Mutants of a minibinder against parsley pathogenesis-related protein 2

The target is pathogenesis-related protein 2 from Petroselinum crispum: MGAVTTDVEVASSVPAQTIYKGFLLDMDNIIPKVLPQAIKSIEIISGDGGAGTIKKVTLGEVSQFTVVKQRIDEIDAEALKYSYSIIEGDLLLGIIESITSKFTVVPTDGGCIVKNTTIYTPIGDAVIPEENVKEATEQSGMVFKAIEAYLLANPGAY

The starting binder is: GREELIRRLERFARVIREDAEEAAEEVRRKGATEELEREFFIASFIFRQILEIAFVLILYLRNQ

Here is the predicted structure of the unmutated complex.
């Protein structure tokens, strides 16, 4: 049993290019601002922001996890694709080699759909059961169900 | 040990949820603007991803 993959799609009333540029250019500033207890800071430690860039993500102190390293894997602005991997960090518990996140932003008449694929790659012969990942995806998604519906029903002035 | 790692992951999940709930309340309180919707939407993928990671790891440790 090797890598385990999940897929999530979320609709937005925000235009595709605006969302894509946000992922590519603004995420490092948005994340610590919006998630201040979970993520303290994100900083480039190698590279120029393109593919191959390594970022140090400093986690908040409550969990006592400390740092993860993120690598930008792919940028394809024509296809509106962006991907990165968590490749190192105490949060991985020595059981996960990497966690890859792939985004594709698809324009729609009312804004866009963001497709996100997450790939969990275990170290060695560690097994991450597919059913556990499905349950985790469902539980994590429930937190945002209501606000996503609100935003689709109440698009802002664009 | 395993139980301590579970507790640390549960704390991580708790602060992620708290940050997400505060961000959602901010959107509801201030009303939807393009800037606020954009920031929340982008952040929501990261909220979901890191919360998912925490849950995957908790379930893994519990099923050992």
């Amino acid at each position: 049993m090797g890598a385990v993959t999940t897929d999530v799609e979320v609709a937005s009333s925000v235009p595709a290019q605006t969302i894509y540029k946000g992922f590519l250019l603004d995420m490092d500033n948005i994340i610590p601002k919006v998630l201040p207890q979970a993520i303290k800071s994100i900083e480039i430690i190698s590279g120029d922001g393109g593919a191959g860039t390594i970022k140090k993500v400093t986690l908040g102190e409550v969990s006592q996890f400390t740092v993860v390293k993120q690598r930008i894997d792919e940028i394809d602005a024509e296809a509106l694709k962006y991907s990165y991997s968590i490749i190192e960090g105490d949060l991985l518990l020595g059981i996960i080699e990497s966690i890859t996140s792939k985004f594709t932003v698809v324009p729609t008449d009312g804004g866009c759909i963001v497709k996100n694929t997450t790939i969990y790659t275990p170290i060695g012969d560690a097994v991450i059961p597919e059913e556990n990942v499905k349950e985790a995806t469902e539980q994590s998604g429930m937190v945002f169900k209501a606000i996503e519906a609100y935003l689709l029903a109440n698009p802002g002035a664009y | 040990g395993r139980e301590e790692l579970i507790r640390r992951l549960e704390r991580f999940a708790r602060v992620i949820r708290e940050d997400a709930e505060e961000a959602a309340e901010e959107v509801r309180r201030k009303g939807a603007t393009e800037e606020l919707e954009r920031e929340f939407f982008i952040a929501s993928f990261i909220f979901r991803q890191i919360l998912e990671i925490a849950f995957v790891l908790i379930l893994y440790l519990r099923n050992q």

All structures and binding changes here are computed rather than measured, and reflect how a structure prediction model rates each mutant's interface.

What does E37R do to the starting binder, our first template? Predicted affinity is about the same. The binder's Glu37 hydrogen-bonds to target Ser13 and the Gly156 backbone and touches Val14 and Leu151, while arginine rests against target Tyr158 instead. The glutamate's bonds seem dispensable, and the template stays.

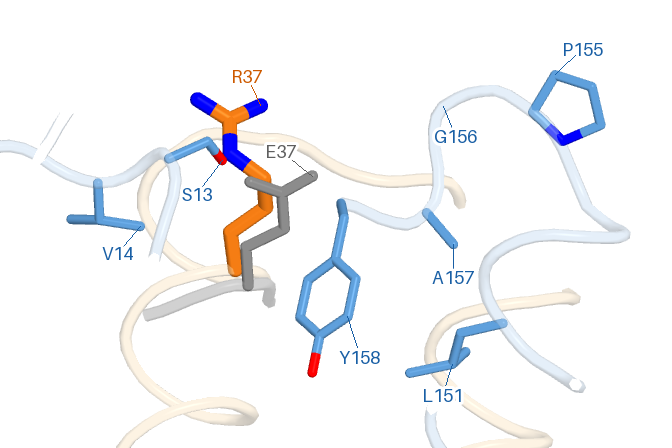
E37R, with the old side chain gray, the new one orange, and target residues including Ser13 and Tyr158 blue. In every panel, a dashed line is a polar contact in that particular model; only those that persist from model to model count as bonds in the text.

How does F12N fare in the first helix? It is predicted to weaken binding greatly and is dropped. The binder's Phe12 lies against target Ala38, Ser63 and Leu91, whereas the mutant cannot be placed reliably on the target. A small polar amide probably suits this largely nonpolar patch poorly.

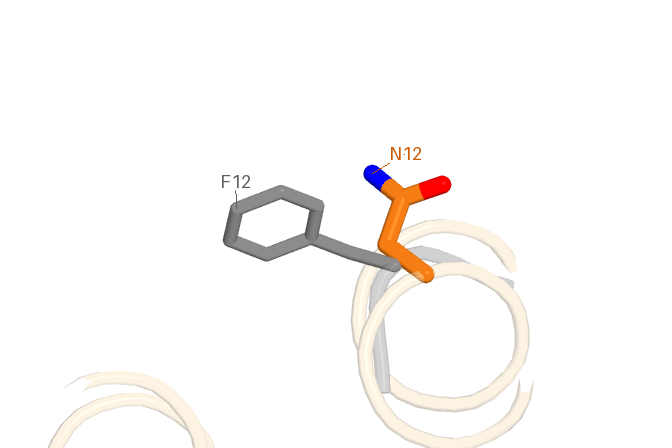
F12N, with the old binder superimposed on the new pose.

What if I53T and L59K are combined in the second helix? The prediction is about level, so neither is kept. Threonine loses isoleucine's contact with target Leu91 but hydrogen-bonds to Tyr120. Lysine retains leucine's neighbors, adding a salt bridge to target Glu135 and a hydrogen bond to Gln139. The effects may be small or may cancel.

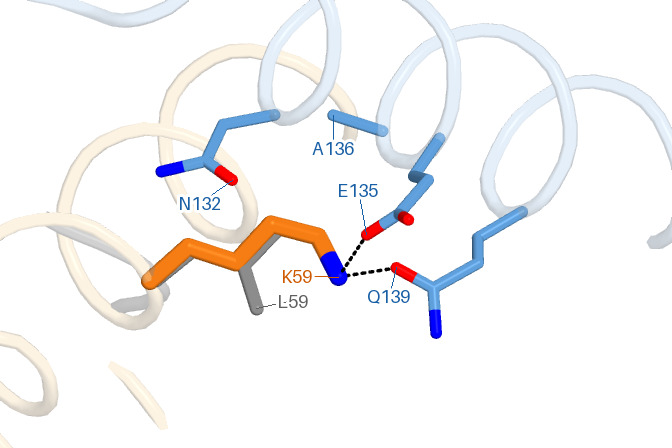
L59K beside target Asn132, Glu135, Ala136 and Gln139.

Does R11Y change anything? Predicted binding holds steady, and the template stays. Tyrosine gives up arginine's hydrogen bonds to target Gln64 and the Val62 backbone but lies against both residues, so covering this loop may serve as well as bonding to it.

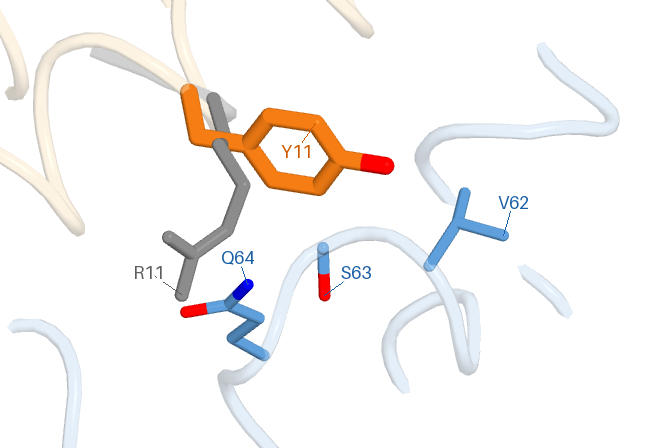
R11Y beside target Val62, Ser63 and Gln64.

What follows from R8S with F55Q? The pair roughly ties with the template in the prediction and is set aside. Serine keeps a hydrogen bond to the target's Gln64 backbone but loses Ser63 and Phe65. Glutamine touches target Ala136 without phenylalanine's reach to Gln139 and Ser140. Neither large side chain appears essential.

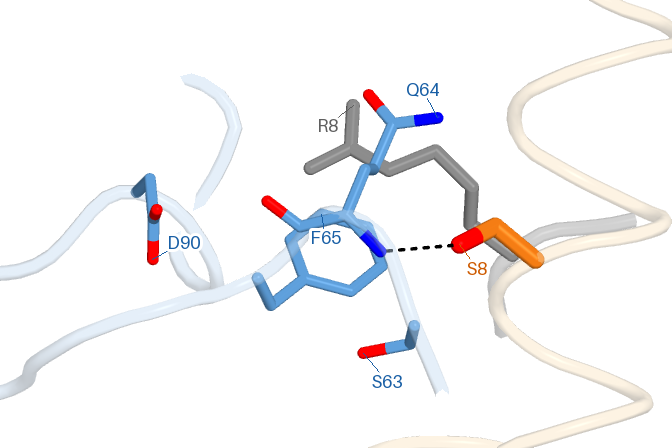
R8S near target Ser63, Gln64 and Phe65.

How does F12L do alongside E37R? This mutant is predicted to strengthen binding and becomes the template. Leucine keeps phenylalanine's contacts with target Ser63 and Leu91, while the binder's Ile16 now meets target Leu35 and Ala38. Arginine only grazes target Tyr158. Since E37R alone was neutral, F12L is the likelier cause, perhaps because a smaller, still hydrophobic side chain lets the helix settle.

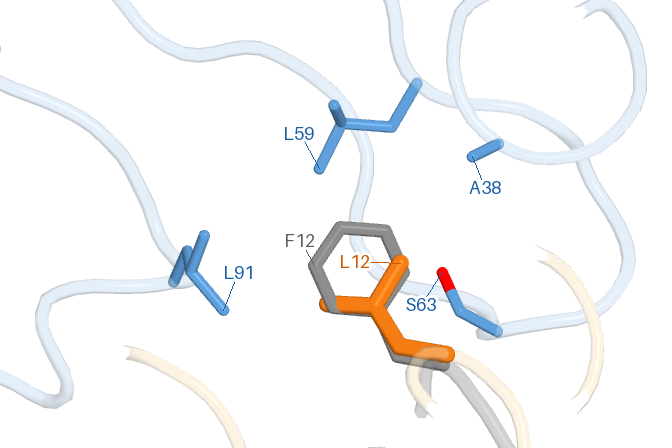
F12L among target Ala38, Leu59, Ser63 and Leu91.

What about A32Q with I46F? Predicted affinity hardly moves, and neither is kept. In the binder's loop, glutamine trades alanine's contacts with target Ala157 and Tyr158 for Pro155 and a hydrogen bond to the Leu151 backbone. Phenylalanine keeps target Ile31 but swaps Met27 and Leu35 for Ile39, apparently an even exchange of nonpolar contacts.

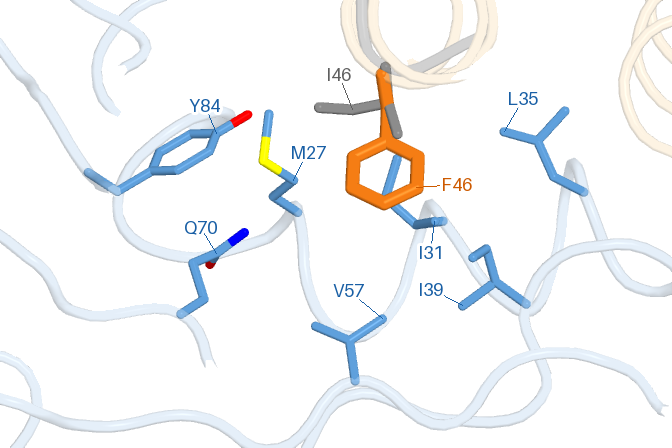
I46F among target Met27, Ile31, Leu35 and Ile39.

Where does R38Y land? It comes out about even in the prediction and is not adopted. Arginine's salt bridge to target Asp26 becomes a hydrogen bond, and the ring lies along target Thr18, Gly22 and Ile30, which may offset the lost charge pairing.

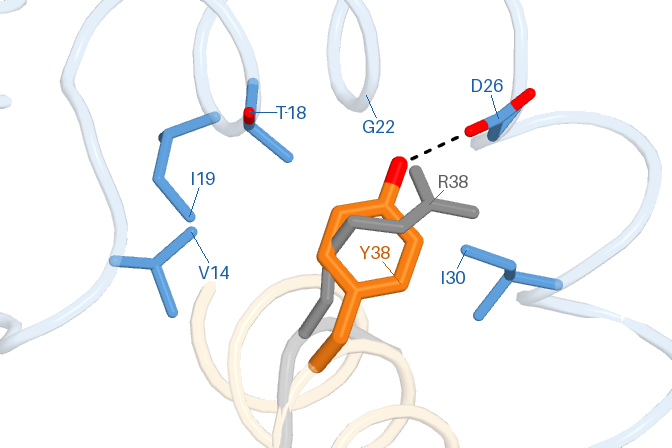
R38Y near target Thr18, Gly22, Asp26 and Ile30.

What is the effect of L59R? Predicted binding is essentially unchanged, so leucine stays. Arginine keeps the contacts with target Asn132 and Glu135, adding a salt bridge to Glu135 and a hydrogen bond to Gln139. Such bonds may gain little where water competes for the same groups.

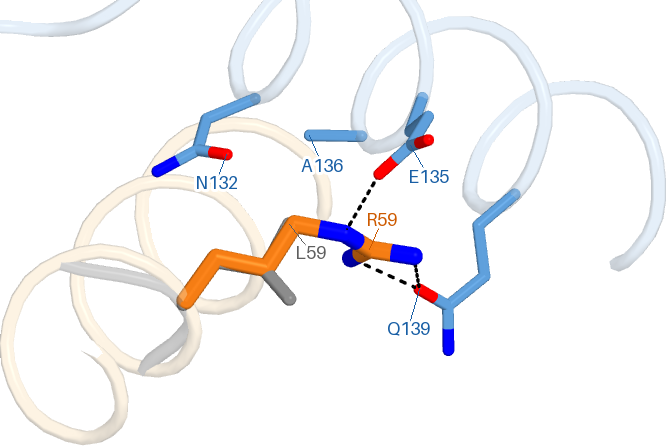
L59R beside target Asn132, Glu135 and Gln139.

How does F45L compare? It comes out slightly ahead in the prediction and is carried forward. Midway along the second helix, leucine retains phenylalanine's contacts with target Val10, Phe23, Phe103 and Val114 but no longer reaches the polar Asn116. A smaller aliphatic group may fit this hydrophobic pocket more easily.

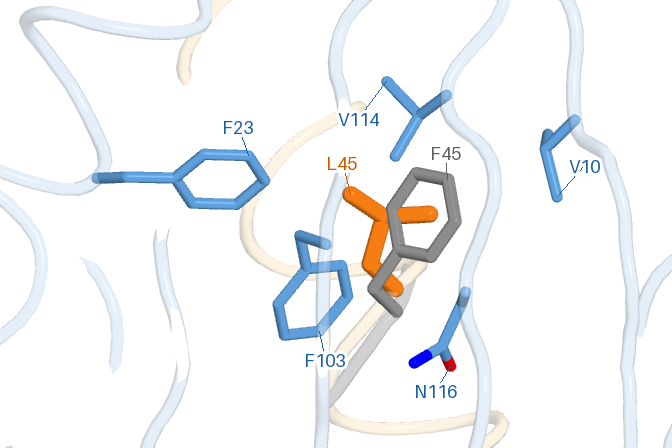
F45L among target Val10, Phe23, Phe103, Val114 and Asn116.

Does R17M matter? Predicted affinity is similar, and the template stays. Arginine and methionine both touch target Val143 from the first helix, suggesting that this contact relies on the side chain's nonpolar stretch and needs no charge.

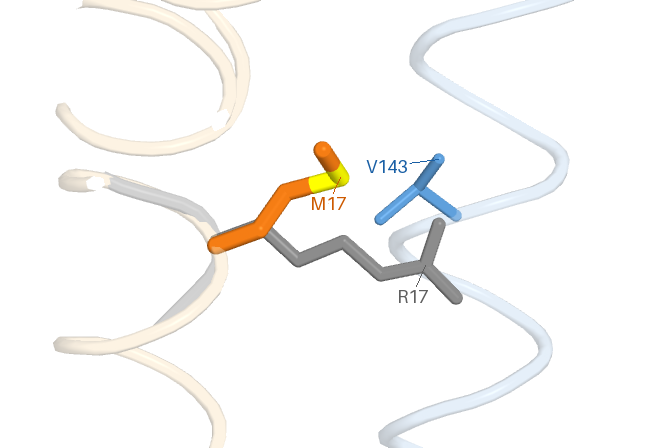
R17M beside target Val143.

What happens with R37N? The prediction shows no real change, so arginine remains. Its hydrogen bond to target Ser13 and contact with Tyr158 give way to asparagine's bond with the Ala157 backbone. This position seems to accept quite different polar residues.

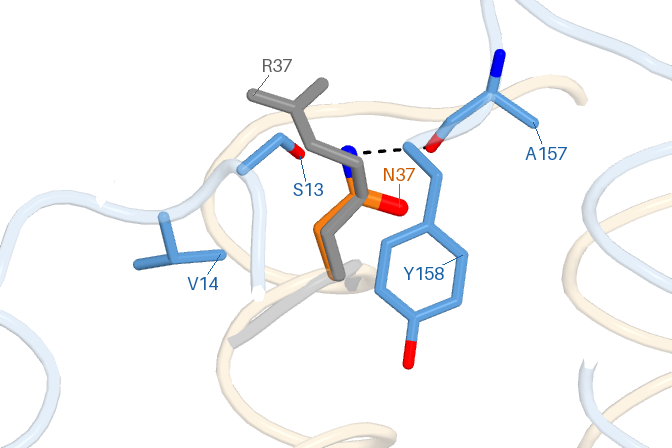
R37N near target Ser13, Ala157 and Tyr158.

How do L9Y and R48L fare together? They are predicted to bind about as well as the template and are not kept. Tyrosine preserves the contact with target Phe65 and adds a hydrogen bond to the Leu91 backbone. Leucine keeps arginine's contacts with target Ser140 and Phe144 but loses Val8. A gain could be masking a loss.

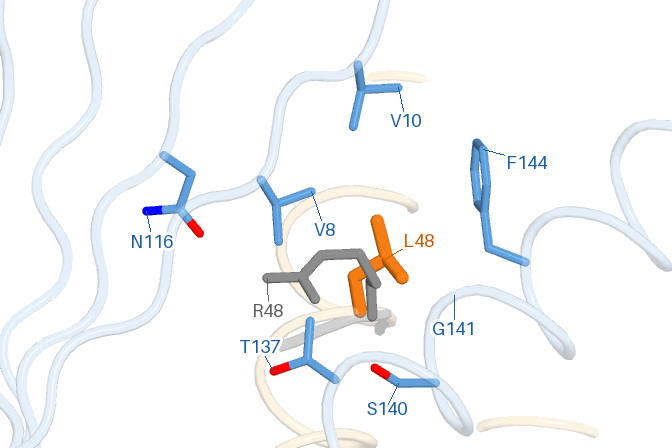
R48L near target Val8, Ser140 and Phe144.

What comes of I16V with Q49E? Predicted affinity is slightly higher, and both enter the template. Valine keeps target Ala38 but loses Leu35, while glutamate keeps glutamine's hydrogen bond to target Ser101 but loses the one to Tyr84. These contacts do not explain the gain, and neither mutation can be credited alone.

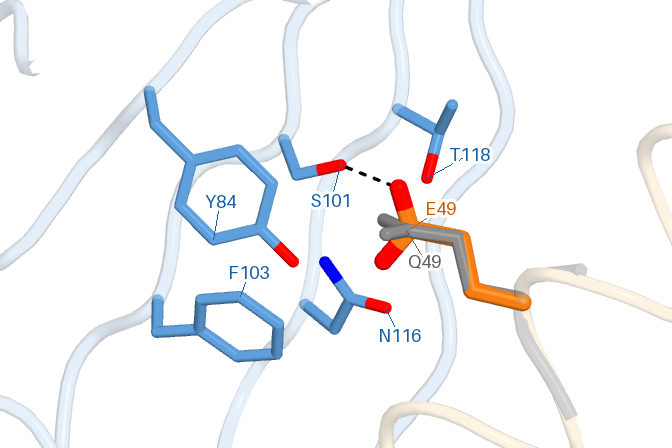
Q49E near target Tyr84, Ser101 and Thr118.

What does L59K do by itself? Predicted binding stays level, and the template is retained. Lysine adds target Ala136 to leucine's contacts, pairs with Glu135 and hydrogen-bonds to Gln139. As with arginine here, extra polar bonds bring no evident advantage.

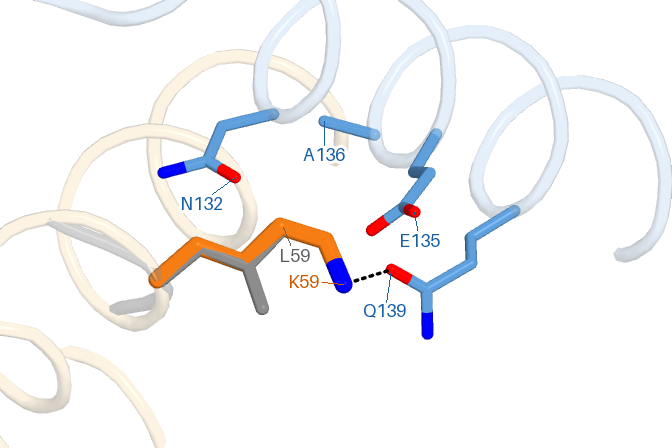
L59K near target Asn132, Glu135, Ala136 and Gln139.

What is the result of F47A? It is predicted to strengthen binding slightly and joins the template. Alanine still touches target Leu35 and Phe144, losing the ring's contact with Ile147, and the binder's Ala20 now reaches target Phe144. Less bulk may let both helices sit more comfortably around that target ring.

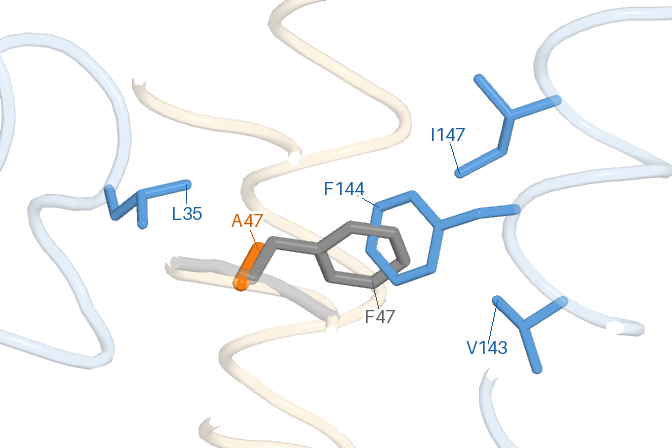
F47A among target Leu35, Phe144 and Ile147.

How does the charge reversal R38E fare? Predicted affinity barely shifts, and arginine stays. Glutamate still touches target Thr18 but replaces the salt bridge to Asp26 with a nearby like charge. That this is tolerated suggests the bridge contributes little.

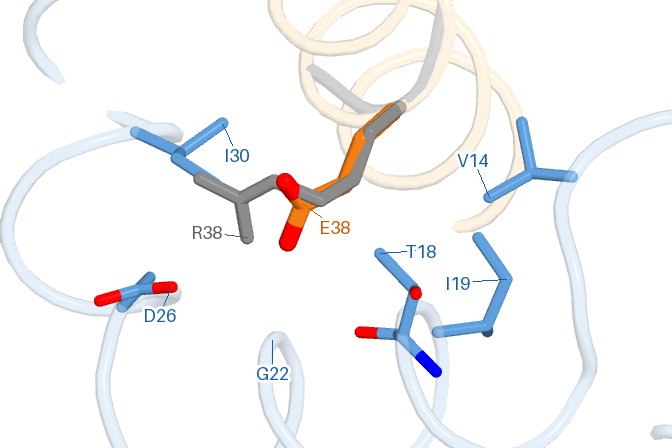
R38E near target Thr18 and Asp26.

What if R11Y is paired with L57I? The mutant comes out behind in the prediction and is dropped. Tyrosine again forfeits the hydrogen bonds to target Val62 and Gln64, while isoleucine keeps target Leu93 and Ile96 but loses Leu91. R11Y was neutral on an earlier template, so suspicion falls on isoleucine's different branching, although L57I is not tested alone.

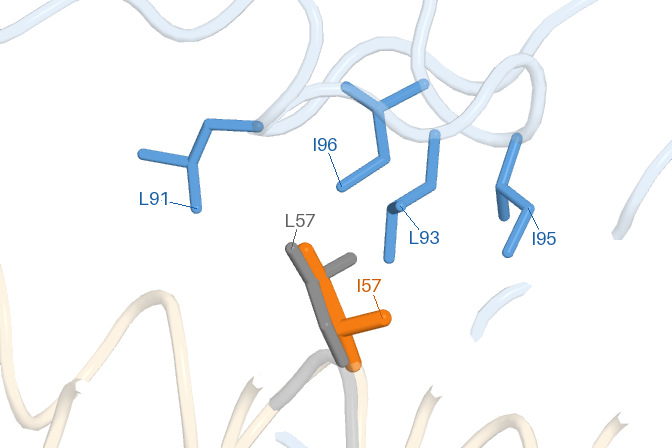
L57I among target Leu91, Leu93, Ile95 and Ile96.

Where do A32L and R38S leave the binder? Predicted binding is much the same, and neither is kept. Leucine touches target Tyr158 as alanine does. Serine loses the salt bridge to target Asp26 and only brushes Val14, Thr18 and Ile19, again suggesting that the binder's Arg38 is dispensable.

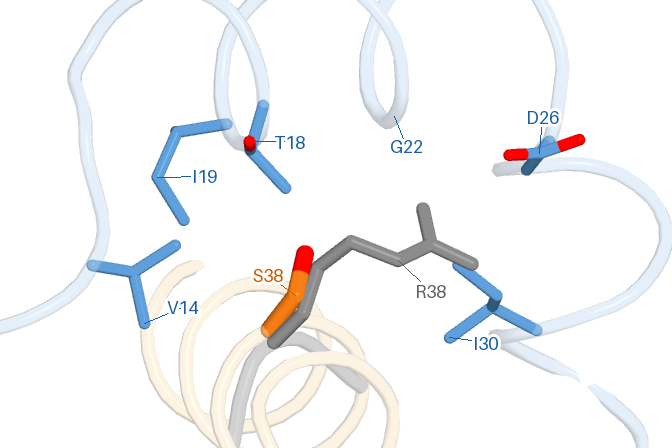
R38S near target Val14, Thr18, Ile19 and Asp26.

The best design carries F12L, I16V, E37R, F45L, F47A and Q49E, has a confidently modelled interface, and comes out far ahead of the start in the prediction: GREELIRRLERLARVVREDAEEAAEEVRRKGATEELRREFFIASLIAREILEIAFVLILYLRNQ

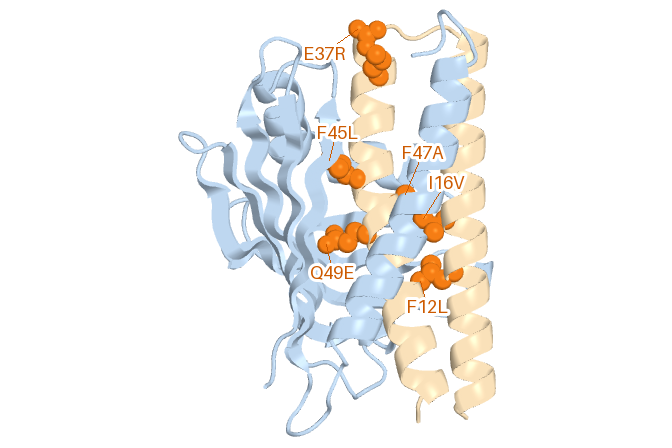
The final complex, with the target pale blue, the binder pale orange and side chains that differ from the start as orange spheres.

Against this target, the predictions favor hydrophobic side chains of modest size at the heart of the interface. On the binder's second helix, that means Leu45 against target Val10, Phe23 and Val114, a small Ala47 beside target Leu35 and Phe144, and probably Leu57 against target Leu91, Leu93 and Ile96. On the first helix, they favor Leu12 near target Ser63. The binder's Val16 and Glu49 are supported only as a pair, with the glutamate hydrogen-bonding to target Ser101 and Thr118 in the final model. The binder's Asp19, Phe41 and Glu52 also make close contacts, but their importance is untested.

The predictions argue against asparagine at binder position 12 and against combining R11Y with L57I. They are largely indifferent to the substitutions tried at binder positions 17, 37, 38 and 59, and so favor refining the nonpolar fit over adding salt bridges at the ends of the second helix.